Target, a VapC toxin family PIN domain ribonuclease: MTYFLDTNIISYLLKGDERLKAIIADKLLQGDKVMIPRVAYYEIERGLLAKGAVSKIHRFKTWASLLGTVSLSDETLEIASQIYSDLSRKGLIIEDDDIFISATALKHNAVIVTNNENHLSRIENLKIENWTKG

Starting nanobody binder, numbered sequentially along the chain: QVQLVETGGGLVQAGGSLRLSCAASGNDLVLKLDGWFRQAPGKQRELVAAIIDETNTAYADSVKGRFTISRDNTKGSVYLQMNSLKPEDTAVYYCAAAFSPEGEKPNAYWGRGTQVTVSS

In silico complex, binder last:
Amino acid sequence: MTYFLDTNIISYLLKGDERLKAIIADKLLQGDKVMIPRVAYYEIERGLLAKGAVSKIHRFKTWASLLGTVSLSDETLEIASQIYSDLSRKGLIIEDDDIFISATALKHNAVIVTNNENHLSRIENLKIENWTKG
Amino acid sequence: QVQLVETGGGLVQAGGSLRLSCAASGNDLVLKLDGWFRQAPGKQRELVAAIIDETNTAYADSVKGRFTISRDNTKGSVYLQMNSLKPEDTAVYYCAAAFSPEGEKPNAYWGRGTQVTVSS
């Protein structure tokens, strides 16, 4: 199984959430993939740089090196455009960052790990898990 | 071919200590994630402890404060120091290692396991 971490889950990881670290370790050691979409990577990095959070930047880069990252592709952007079109016709608004991350997950048949299930559940066929729920 | 071998298991009385060791057979191995799992009879396997680096460790709630995972980068060995052992810690303990480079399928390796028995 392939899992993609969204931005707020990565923030919990950087705060040292022990349960989340244990779930990630268990998934990796069982042969699953846990990866960071480059859109989420950018959101985390820009925020840490703006705060001058040097130690958190180091921790983030260590996790990114272990987990690996997933880039946007032309195909992903076409999926993202379809998601936007579908939601727009329903009068629903979702932030572009969420659309890009969701399109990446759909392209890779991956599960999004998020604490924001309500927003992302609006996207058809998206697999969602929340690893912060105890 | 990577092979992991656990040592240090055995019988110990409650309140006692054991130190498990996990050695990788092979040449220069760069392992990014190491962990210890355990499985008691009739139960599912559970993560006990994991280590990425000295500041990035994780423990199951049931062992926190009693068990310590560590790694000797010189020997390429991983250890589990188990203190204040309880009968419920009785299980087969497995070491595991994973490497998950960007864009590649992760390679996960498991040891055969070592029995730990804690008597009351």
């Amino acid at each position: 199984m392939t899992y993609f971490l969204d931005t707020n889950i990565i923030s919990y990881l950087l705060k040292g959430d022990e349960r989340l670290k244990a779930i990630i370790a268990d998934k990796l050691l069982q042969g699953d993939k846990v990866m960071i979409p480059r859109v989420a990577y950018y959101e985390i990095e820009r925020g840490l740089l703006a705060k001058g959070a040097v130690s958190k930047i180091h921790r983030f880069k260590t996790w990114a090196s272990l987990l690996g990252t997933v880039s946007l592709s032309d195909e992903t952007l076409e999926i993202a455009s379809q998601i936007y079109s579908d939601l727009s016709r329903k009068g629903l608004i979702i932030e572009d960052d969420d659309i890009f991350i969701s399109a990446t997950a759909l392209k890779h048949n991956a599960v999004i790990v998020t604490n924001n299930e309500n927003h992302l559940s609006r996207i058809e066929n998206l697999k969602i898990e929340n690893w912060t729920k105890g | 071919q990577v092979q992991l071998v656990e040592t240090g298991g055995g019988l110990v009385q409650a309140g006692g200590s054991l130190r498990l060791s996990c050695a990788a057979s092979g040449n220069d191995l760069v392992l990014k994630l190491d962990g210890w799992f355990r499985q008691a009879p009739g139960k599912q396997r559970e993560l006990v402890a994991a280590i990425i680096d000295e500041t990035n460790t994780a423990y199951a709630d049931s062992v926190k404060g009693r068990f310590t995972i560590s790694r000797d980068n010189t020997k390429g060995s991983v250890y589990l120091q188990m203190n204040s052992l309880k009968p419920e810690d009785t299980a087969v303990y497995y070491c595991a290692a994973a490497f998950s480079p960007e864009g590649e399928k992760p390679n996960a390796y498991w040891g055969r396991g070592t029995q730990v028995t804690v008597s009351s």

All structures and effects on binding are computed, and none has been tested experimentally.

## Mutant 1

The binder substitution p.Ala108Ile enlarges a CDR3 residue that rests against target Leu29. Predicted binding is essentially unchanged, so the starting design remains the incumbent. Ile108 keeps Leu29 and reaches target Gly31, but binder Trp110 loses its hydrogen bond to the Leu29 backbone and binder Pro106 leaves target Lys33. Gain and losses may cancel.

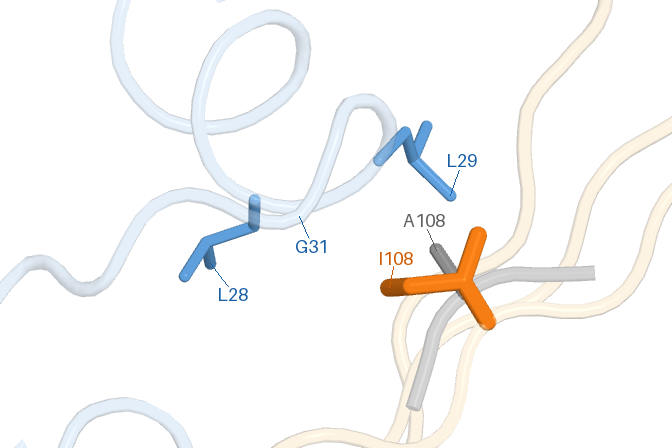
Binder p.Ala108Ile (old side chain gray, new orange) with target Leu28, Leu29 and Gly31 (blue). Only one of the repeated predictions is pictured each time, with dashes for its possible hydrogen bonds; the text counts only contacts that most of the models share.

## Mutant 2

In CDR2, p.Tyr59Asn replaces a tyrosine that grazes target Glu18. Predicted affinity holds level, and the incumbent stays. Asn59 forms a backbone hydrogen bond with Glu18, apparently to little net effect, while binder Pro106 loses target Lys33.

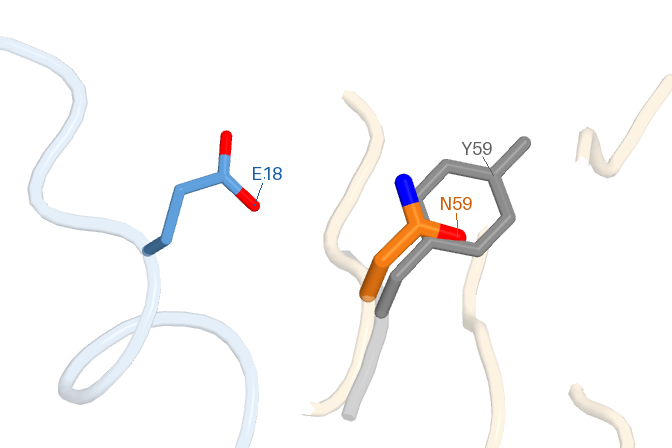
Binder p.Tyr59Asn with target Glu18.

## Mutant 3

The pair p.Leu33Trp + p.Glu102Thr alters a CDR1 leucine seated against target Ala25, Leu28 and Leu29, and a CDR3 glutamate that brushes target Arg38 and Thr69. Predicted binding is greatly reduced, and both are discarded. The mutant cannot be placed reliably. Tryptophan may be too bulky for this helical surface, though its effect is not isolated.

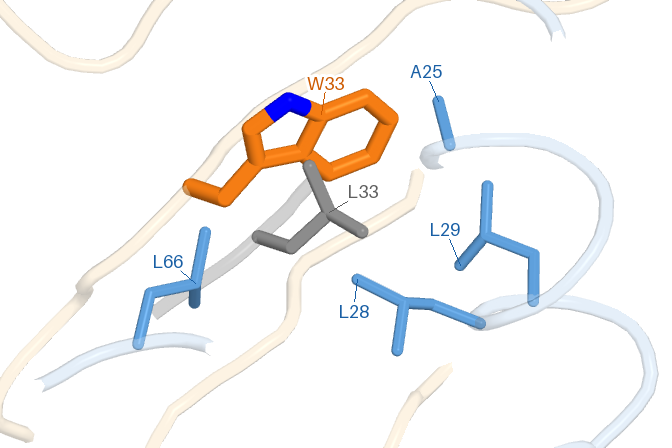
Binder p.Leu33Trp with target Ala25, Leu28, Leu29 and Leu66.

## Mutant 4

Within CDR3, p.Ala96Leu + p.Pro106Ser changes an alanine in faint contact with target Leu29 and a proline lying against target Gly31 and Lys33. Predicted affinity decreases sharply, leaving the incumbent in place. No dependable arrangement emerges. Crowding by leucine or loosening of the loop without proline could be responsible.

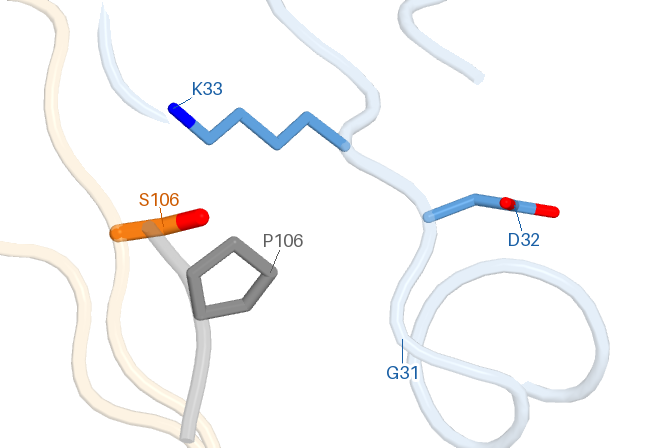
Binder p.Pro106Ser with target Gly31, Asp32 and Lys33.

## Mutant 5

With p.Gly35Tyr, an aromatic ring is added to a CDR1 position that just reaches target Leu29. This alone is predicted to impair binding severely and is rejected. The resulting geometry is uncertain, but there is probably too little room for a ring between binder and helix.

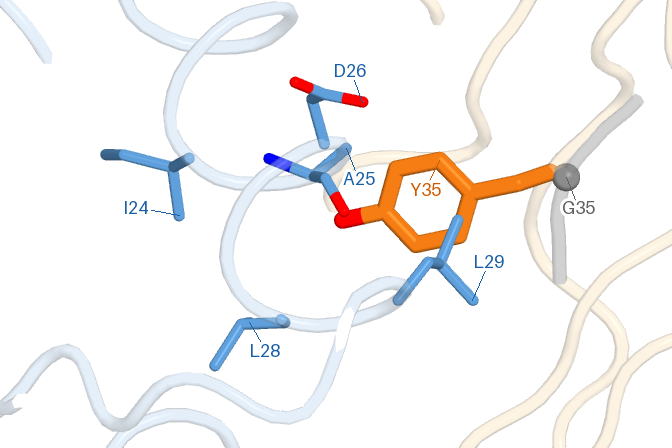
Binder p.Gly35Tyr, overlaid on the incumbent's pose, with target Ile24, Ala25, Asp26, Leu28 and Leu29.

## Mutant 6

The substitutions p.Ile52Asn + p.Ala108Arg affect a CDR2 contact with target Trp63 and Leu66 and a CDR3 contact with target Leu29. Predicted binding is much reduced, and neither is kept. The complex cannot be modeled with confidence. Both put polar groups against hydrophobic residues, so either could explain the loss.

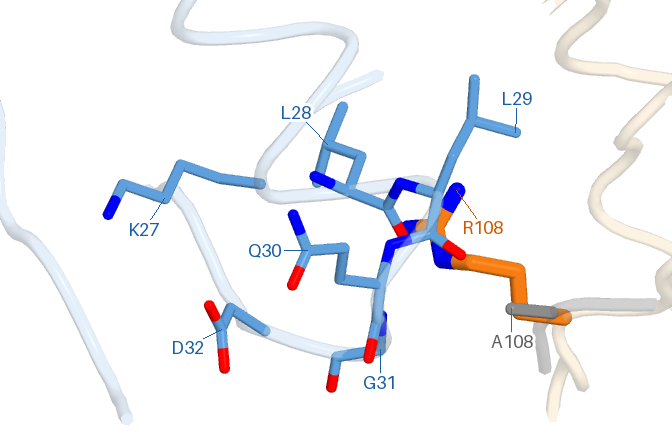
Binder p.Ala108Arg, overlaid on the incumbent's pose, with target Lys27 through Asp32.

## Mutant 7

In CDR1, p.Leu33Pro + p.Gly35Leu replaces the leucine touching target Ala25, Leu28 and Leu29 and the glycine skimming Leu29. The pair is predicted to impair binding and is dropped. Its placement is unresolved. Proline might distort the backbone, and leucine might overfill the space at binder position 35.

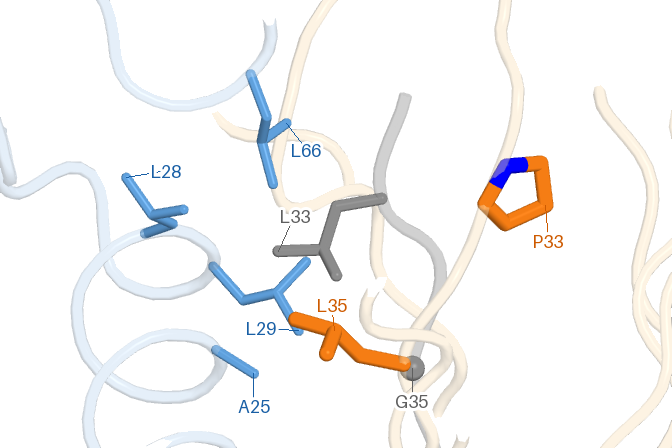
Binder p.Leu33Pro + p.Gly35Leu, overlaid on the incumbent's pose, with target Ala25, Leu28, Leu29 and Leu66.

## Mutant 8

Here p.Thr57Asp + p.Ala98Ile changes a CDR2 residue with a backbone hydrogen bond to target Lys21 and a CDR3 alanine against target Leu29. Predicted affinity decreases, and the incumbent stands. No trustworthy contacts are available to show whether the added charge or the β-branched side chain is at fault.

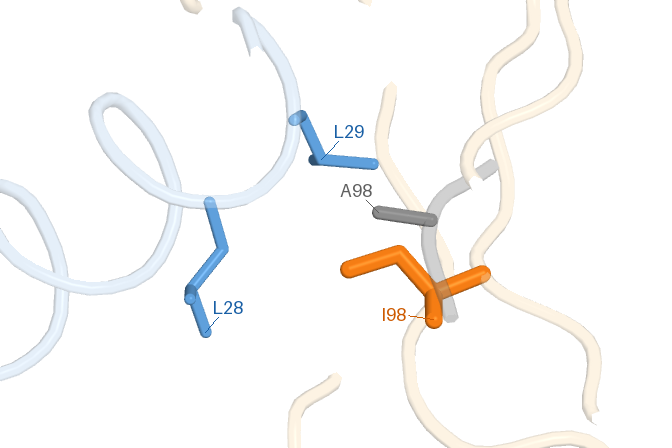
Binder p.Ala98Ile with target Leu28 and Leu29.

## Mutant 9

The single substitution p.Pro106Glu removes the CDR3 proline that meets target Gly31 and Lys33. Predicted binding is strongly reduced, so proline stays. Although glutamate could in principle pair with Lys33, no reliable binding mode appears. As in mutant 4, the loop may need proline to hold its shape.

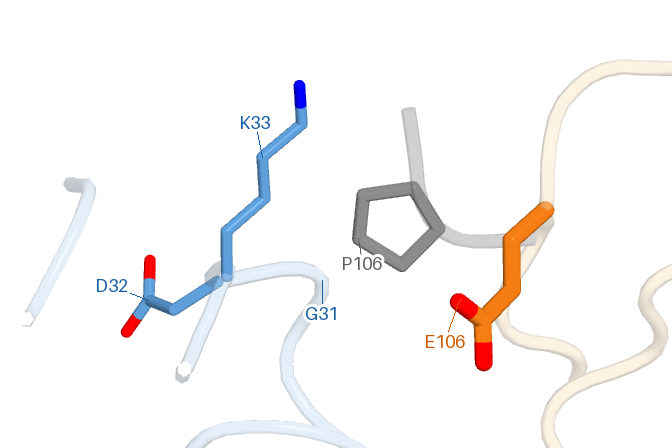
Binder p.Pro106Glu, overlaid on the incumbent's pose, with target Gly31, Asp32 and Lys33.

## Mutant 10

In CDR2, p.Ile52Phe exchanges the isoleucine against target Trp63 and Leu66 for an aromatic residue. It is predicted to improve binding, and the mutant becomes the incumbent. Phe52 retains both partners and adds target Lys21, Ile24 and Ala25, while binder Trp110 settles against target Leu29 and Gln30. The ring probably fills a groove between helices that isoleucine only partly occupies.

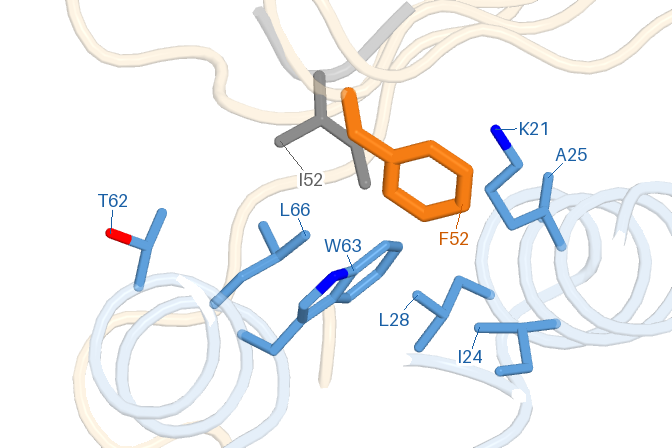
Binder p.Ile52Phe with target Lys21, Ile24, Ala25, Trp63 and Leu66.

## Mutant 11

The combination p.Leu33Val + p.Phe52Ile shortens the leucine on target Ala25, Leu28 and Leu29 and removes the ring spanning target Lys21, Ile24, Ala25, Trp63 and Leu66. Predicted affinity decreases, and the incumbent is retained. Ile52 holds only Trp63, Val33 trades Leu28 for Leu66, and binder Trp110 loses its packing against Leu29. Removal of the ring is the likelier cause.

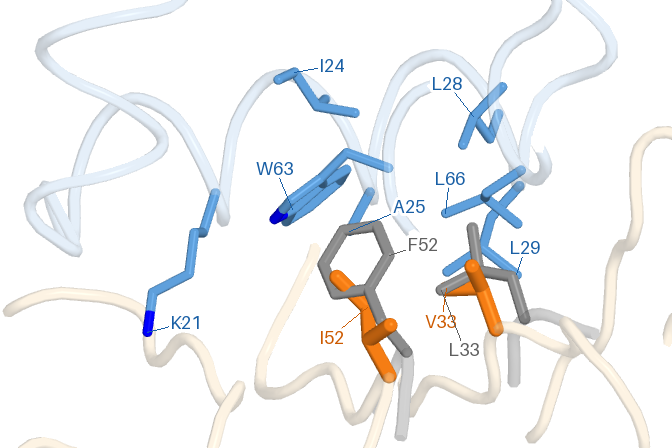
Binder p.Leu33Val + p.Phe52Ile with target Lys21, Ile24, Ala25, Leu28, Leu29, Trp63 and Leu66.

## Mutant 12

With p.Asp34Ser + p.Ala108Val, a CDR1 aspartate grazing target Leu29 changes alongside the alanine resting on that leucine. Predicted binding is improved, and both are carried forward. Ser34 and Val108 make the same contacts as their predecessors, and binder Trp110 loses its packing against target Leu29 and Gln30, so the contacts do not explain the gain. A snugger valine or removal of charge near a hydrophobic patch might contribute.

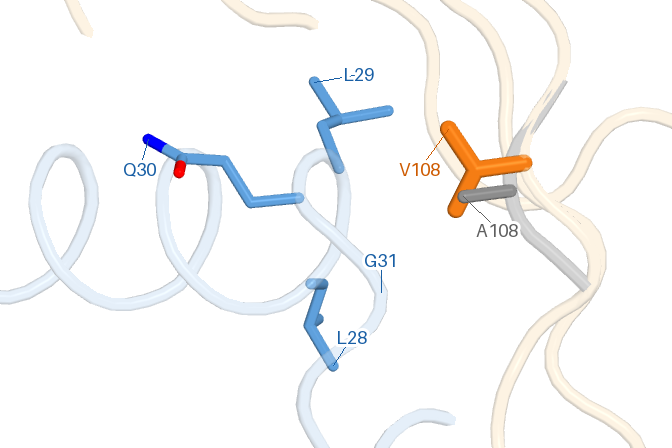
Binder p.Ala108Val with target Leu28, Leu29, Gln30 and Gly31.

## Mutant 13

The pair p.Asn56Tyr + p.Lys105Glu replaces a CDR2 asparagine now hydrogen-bonded to target Lys21 and a CDR3 lysine lying along target Lys33. It is predicted to impair binding and is set aside. Tyr56 meets target Thr62, Trp63 and Leu66, but binder Phe52 loses Leu66 and Glu105 scarcely reaches Lys33. The new packing may not repay the lost hydrogen bond and contacts.

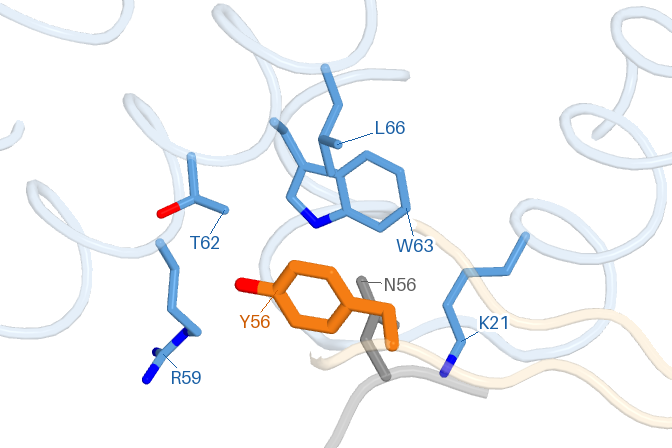
Binder p.Asn56Tyr with target Lys21, Arg59, Thr62, Trp63 and Leu66.

## Mutant 14

In p.Thr57Ile + p.Lys105Pro, the outgoing residues supply a backbone hydrogen bond to target Lys21 and a contact with target Lys33, respectively. Predicted binding is about the same, and the incumbent stays. Ile57 only brushes target Glu18 and Lys21, Pro105 has no lasting partner, and binder Asn56 loses its bond to Lys21. These interactions therefore seem dispensable here.

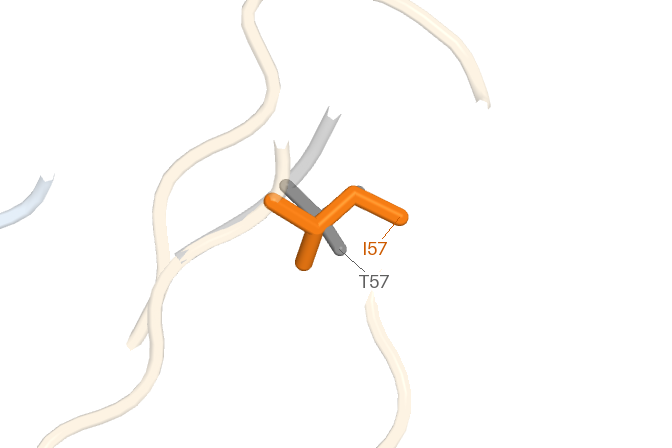
Binder p.Thr57Ile, with no target residue near enough to draw.

## Mutant 15

The substitutions p.Phe52Leu + p.Gly103Ile alter the ring between the target helices and a CDR3 glycine without a stable target contact. Predicted affinity decreases, so neither is adopted. Leu52 keeps target Ala25, Trp63 and Leu66 but misses Lys21 and Ile24, and Ile103 remains unengaged. Binder Leu33 also loses Ala25, and binder Trp110 its hydrogen bond to target Leu29. Leucine probably fills the groove less fully than phenylalanine.

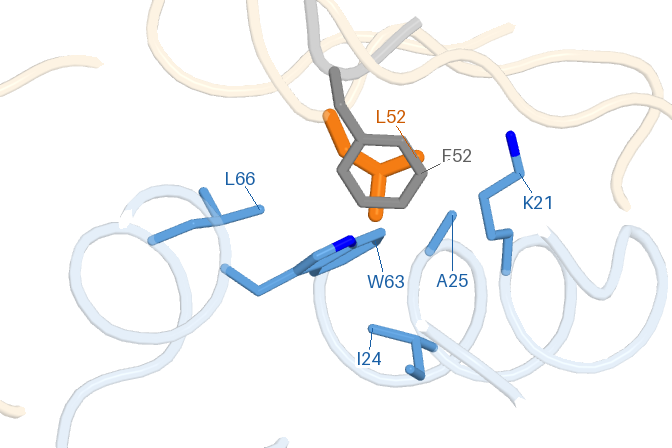
Binder p.Phe52Leu with target Lys21, Ile24, Ala25, Trp63 and Leu66.

## Mutant 16

In CDR1, p.Leu33Val + p.Gly35Ser revisits the leucine against target Ala25, Leu28 and Leu29 and the glycine beside Leu29. Predicted affinity hardly moves, and the incumbent remains. Val33 preserves those partners, and Ser35 still grazes Leu29, suggesting that modest size changes fit. Elsewhere, new interactions with target Leu28 and Glu18 may offset losses at target Asp26 and Lys21.

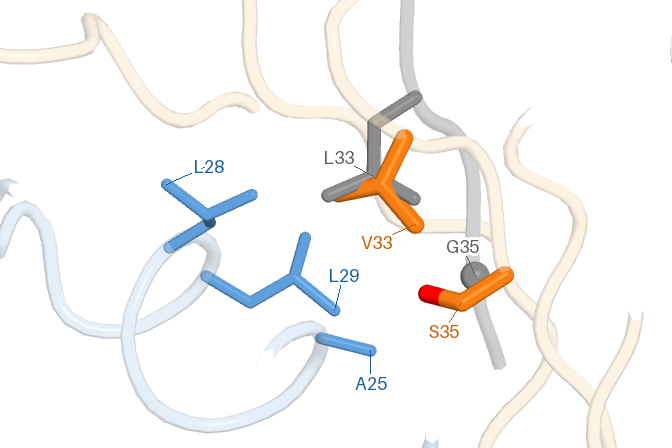
Binder p.Leu33Val + p.Gly35Ser with target Ala25, Leu28 and Leu29.

## Mutant 17

Here p.Asp53Gly + p.Ala98Leu changes a CDR2 aspartate with no persistent target contact and a CDR3 alanine that now only skims target Leu29. Predicted affinity increases, making this the incumbent. Gly53 stays unengaged, Leu98 lightly touches target Leu28 and Leu29, and binder Lys32 gains target Leu66. Extra hydrophobic cover or a more adaptable CDR2 could account for the gain, but the two cannot be separated.

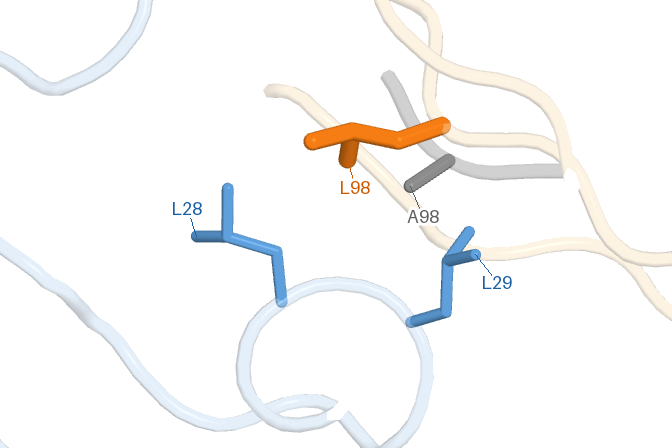
Binder p.Ala98Leu with target Leu28 and Leu29.

## Mutant 18

The pair p.Lys32Leu + p.Asn107Arg replaces the CDR1 lysine against target Leu66 and a CDR3 asparagine lacking a steady target partner. Predicted binding is effectively unchanged, and neither is kept. Leu32 also meets Leu66, while Arg107 finds no partner. An aliphatic stretch, which lysine and leucine both offer, may suffice at binder position 32.

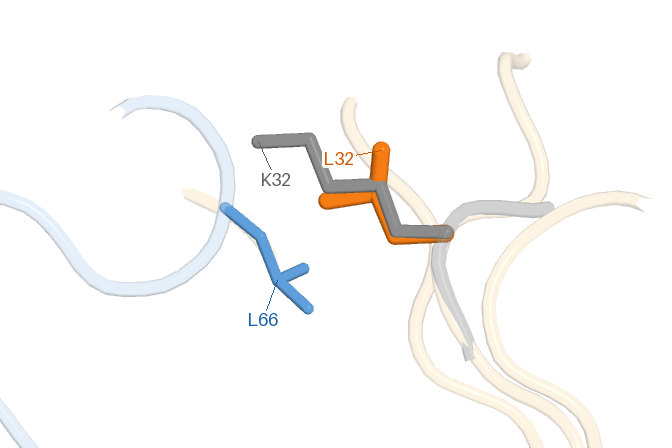
Binder p.Lys32Leu with target Leu66.

## Final design

Mutant 17 is the best overall. It carries p.Asp34Ser + p.Ile52Phe + p.Asp53Gly + p.Ala98Leu + p.Ala108Val, its interface is modeled with confidence, and its predicted binding is greatly improved over the start.

Final sequence: QVQLVETGGGLVQAGGSLRLSCAASGNDLVLKLSGWFRQAPGKQRELVAAIFGETNTAYADSVKGRFTISRDNTKGSVYLQMNSLKPEDTAVYYCAALFSPEGEKPNVYWGRGTQVTVSS

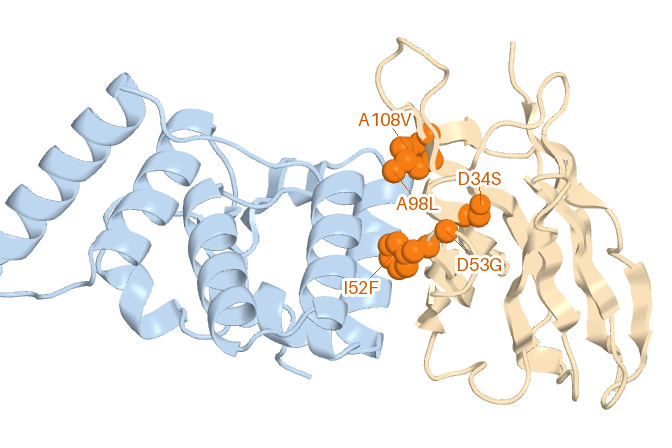
The final complex, with the target pale blue, the binder pale orange and side chains that differ from the start as orange spheres.

## What the target wants from a binder

The predictions favor hydrophobic cover of the helical surface formed by target Ala25, Leu28, Leu29, Trp63 and Leu66. The clearest preference is for phenylalanine at binder position 52, which bridges the helices and is the only gain isolated by a single substitution. Binder Leu33, Phe37, Ala96 and Val108 surround target Leu29, with binder Leu98 at the edge. Medium aliphatic side chains suit positions 33 and 108, although Val108 and Leu98 are supported only alongside Ser34 and Gly53, respectively.

Binder Lys32 covers target Leu66, and binder Leu47 and Ala58 lie against target Ala22. Binder Asn56 and Thr57 hydrogen-bond to target Lys21, but these bonds appear less critical.

The predictions also favor keeping binder position 35 small, as glycine or serine, and retaining Pro106. They disfavor replacing Phe52 with an aliphatic residue. On the weaker evidence of paired substitutions, they also argue against tryptophan or proline at 33, asparagine at 52, tyrosine at 56, leucine at 96, isoleucine at 98 and arginine at 108.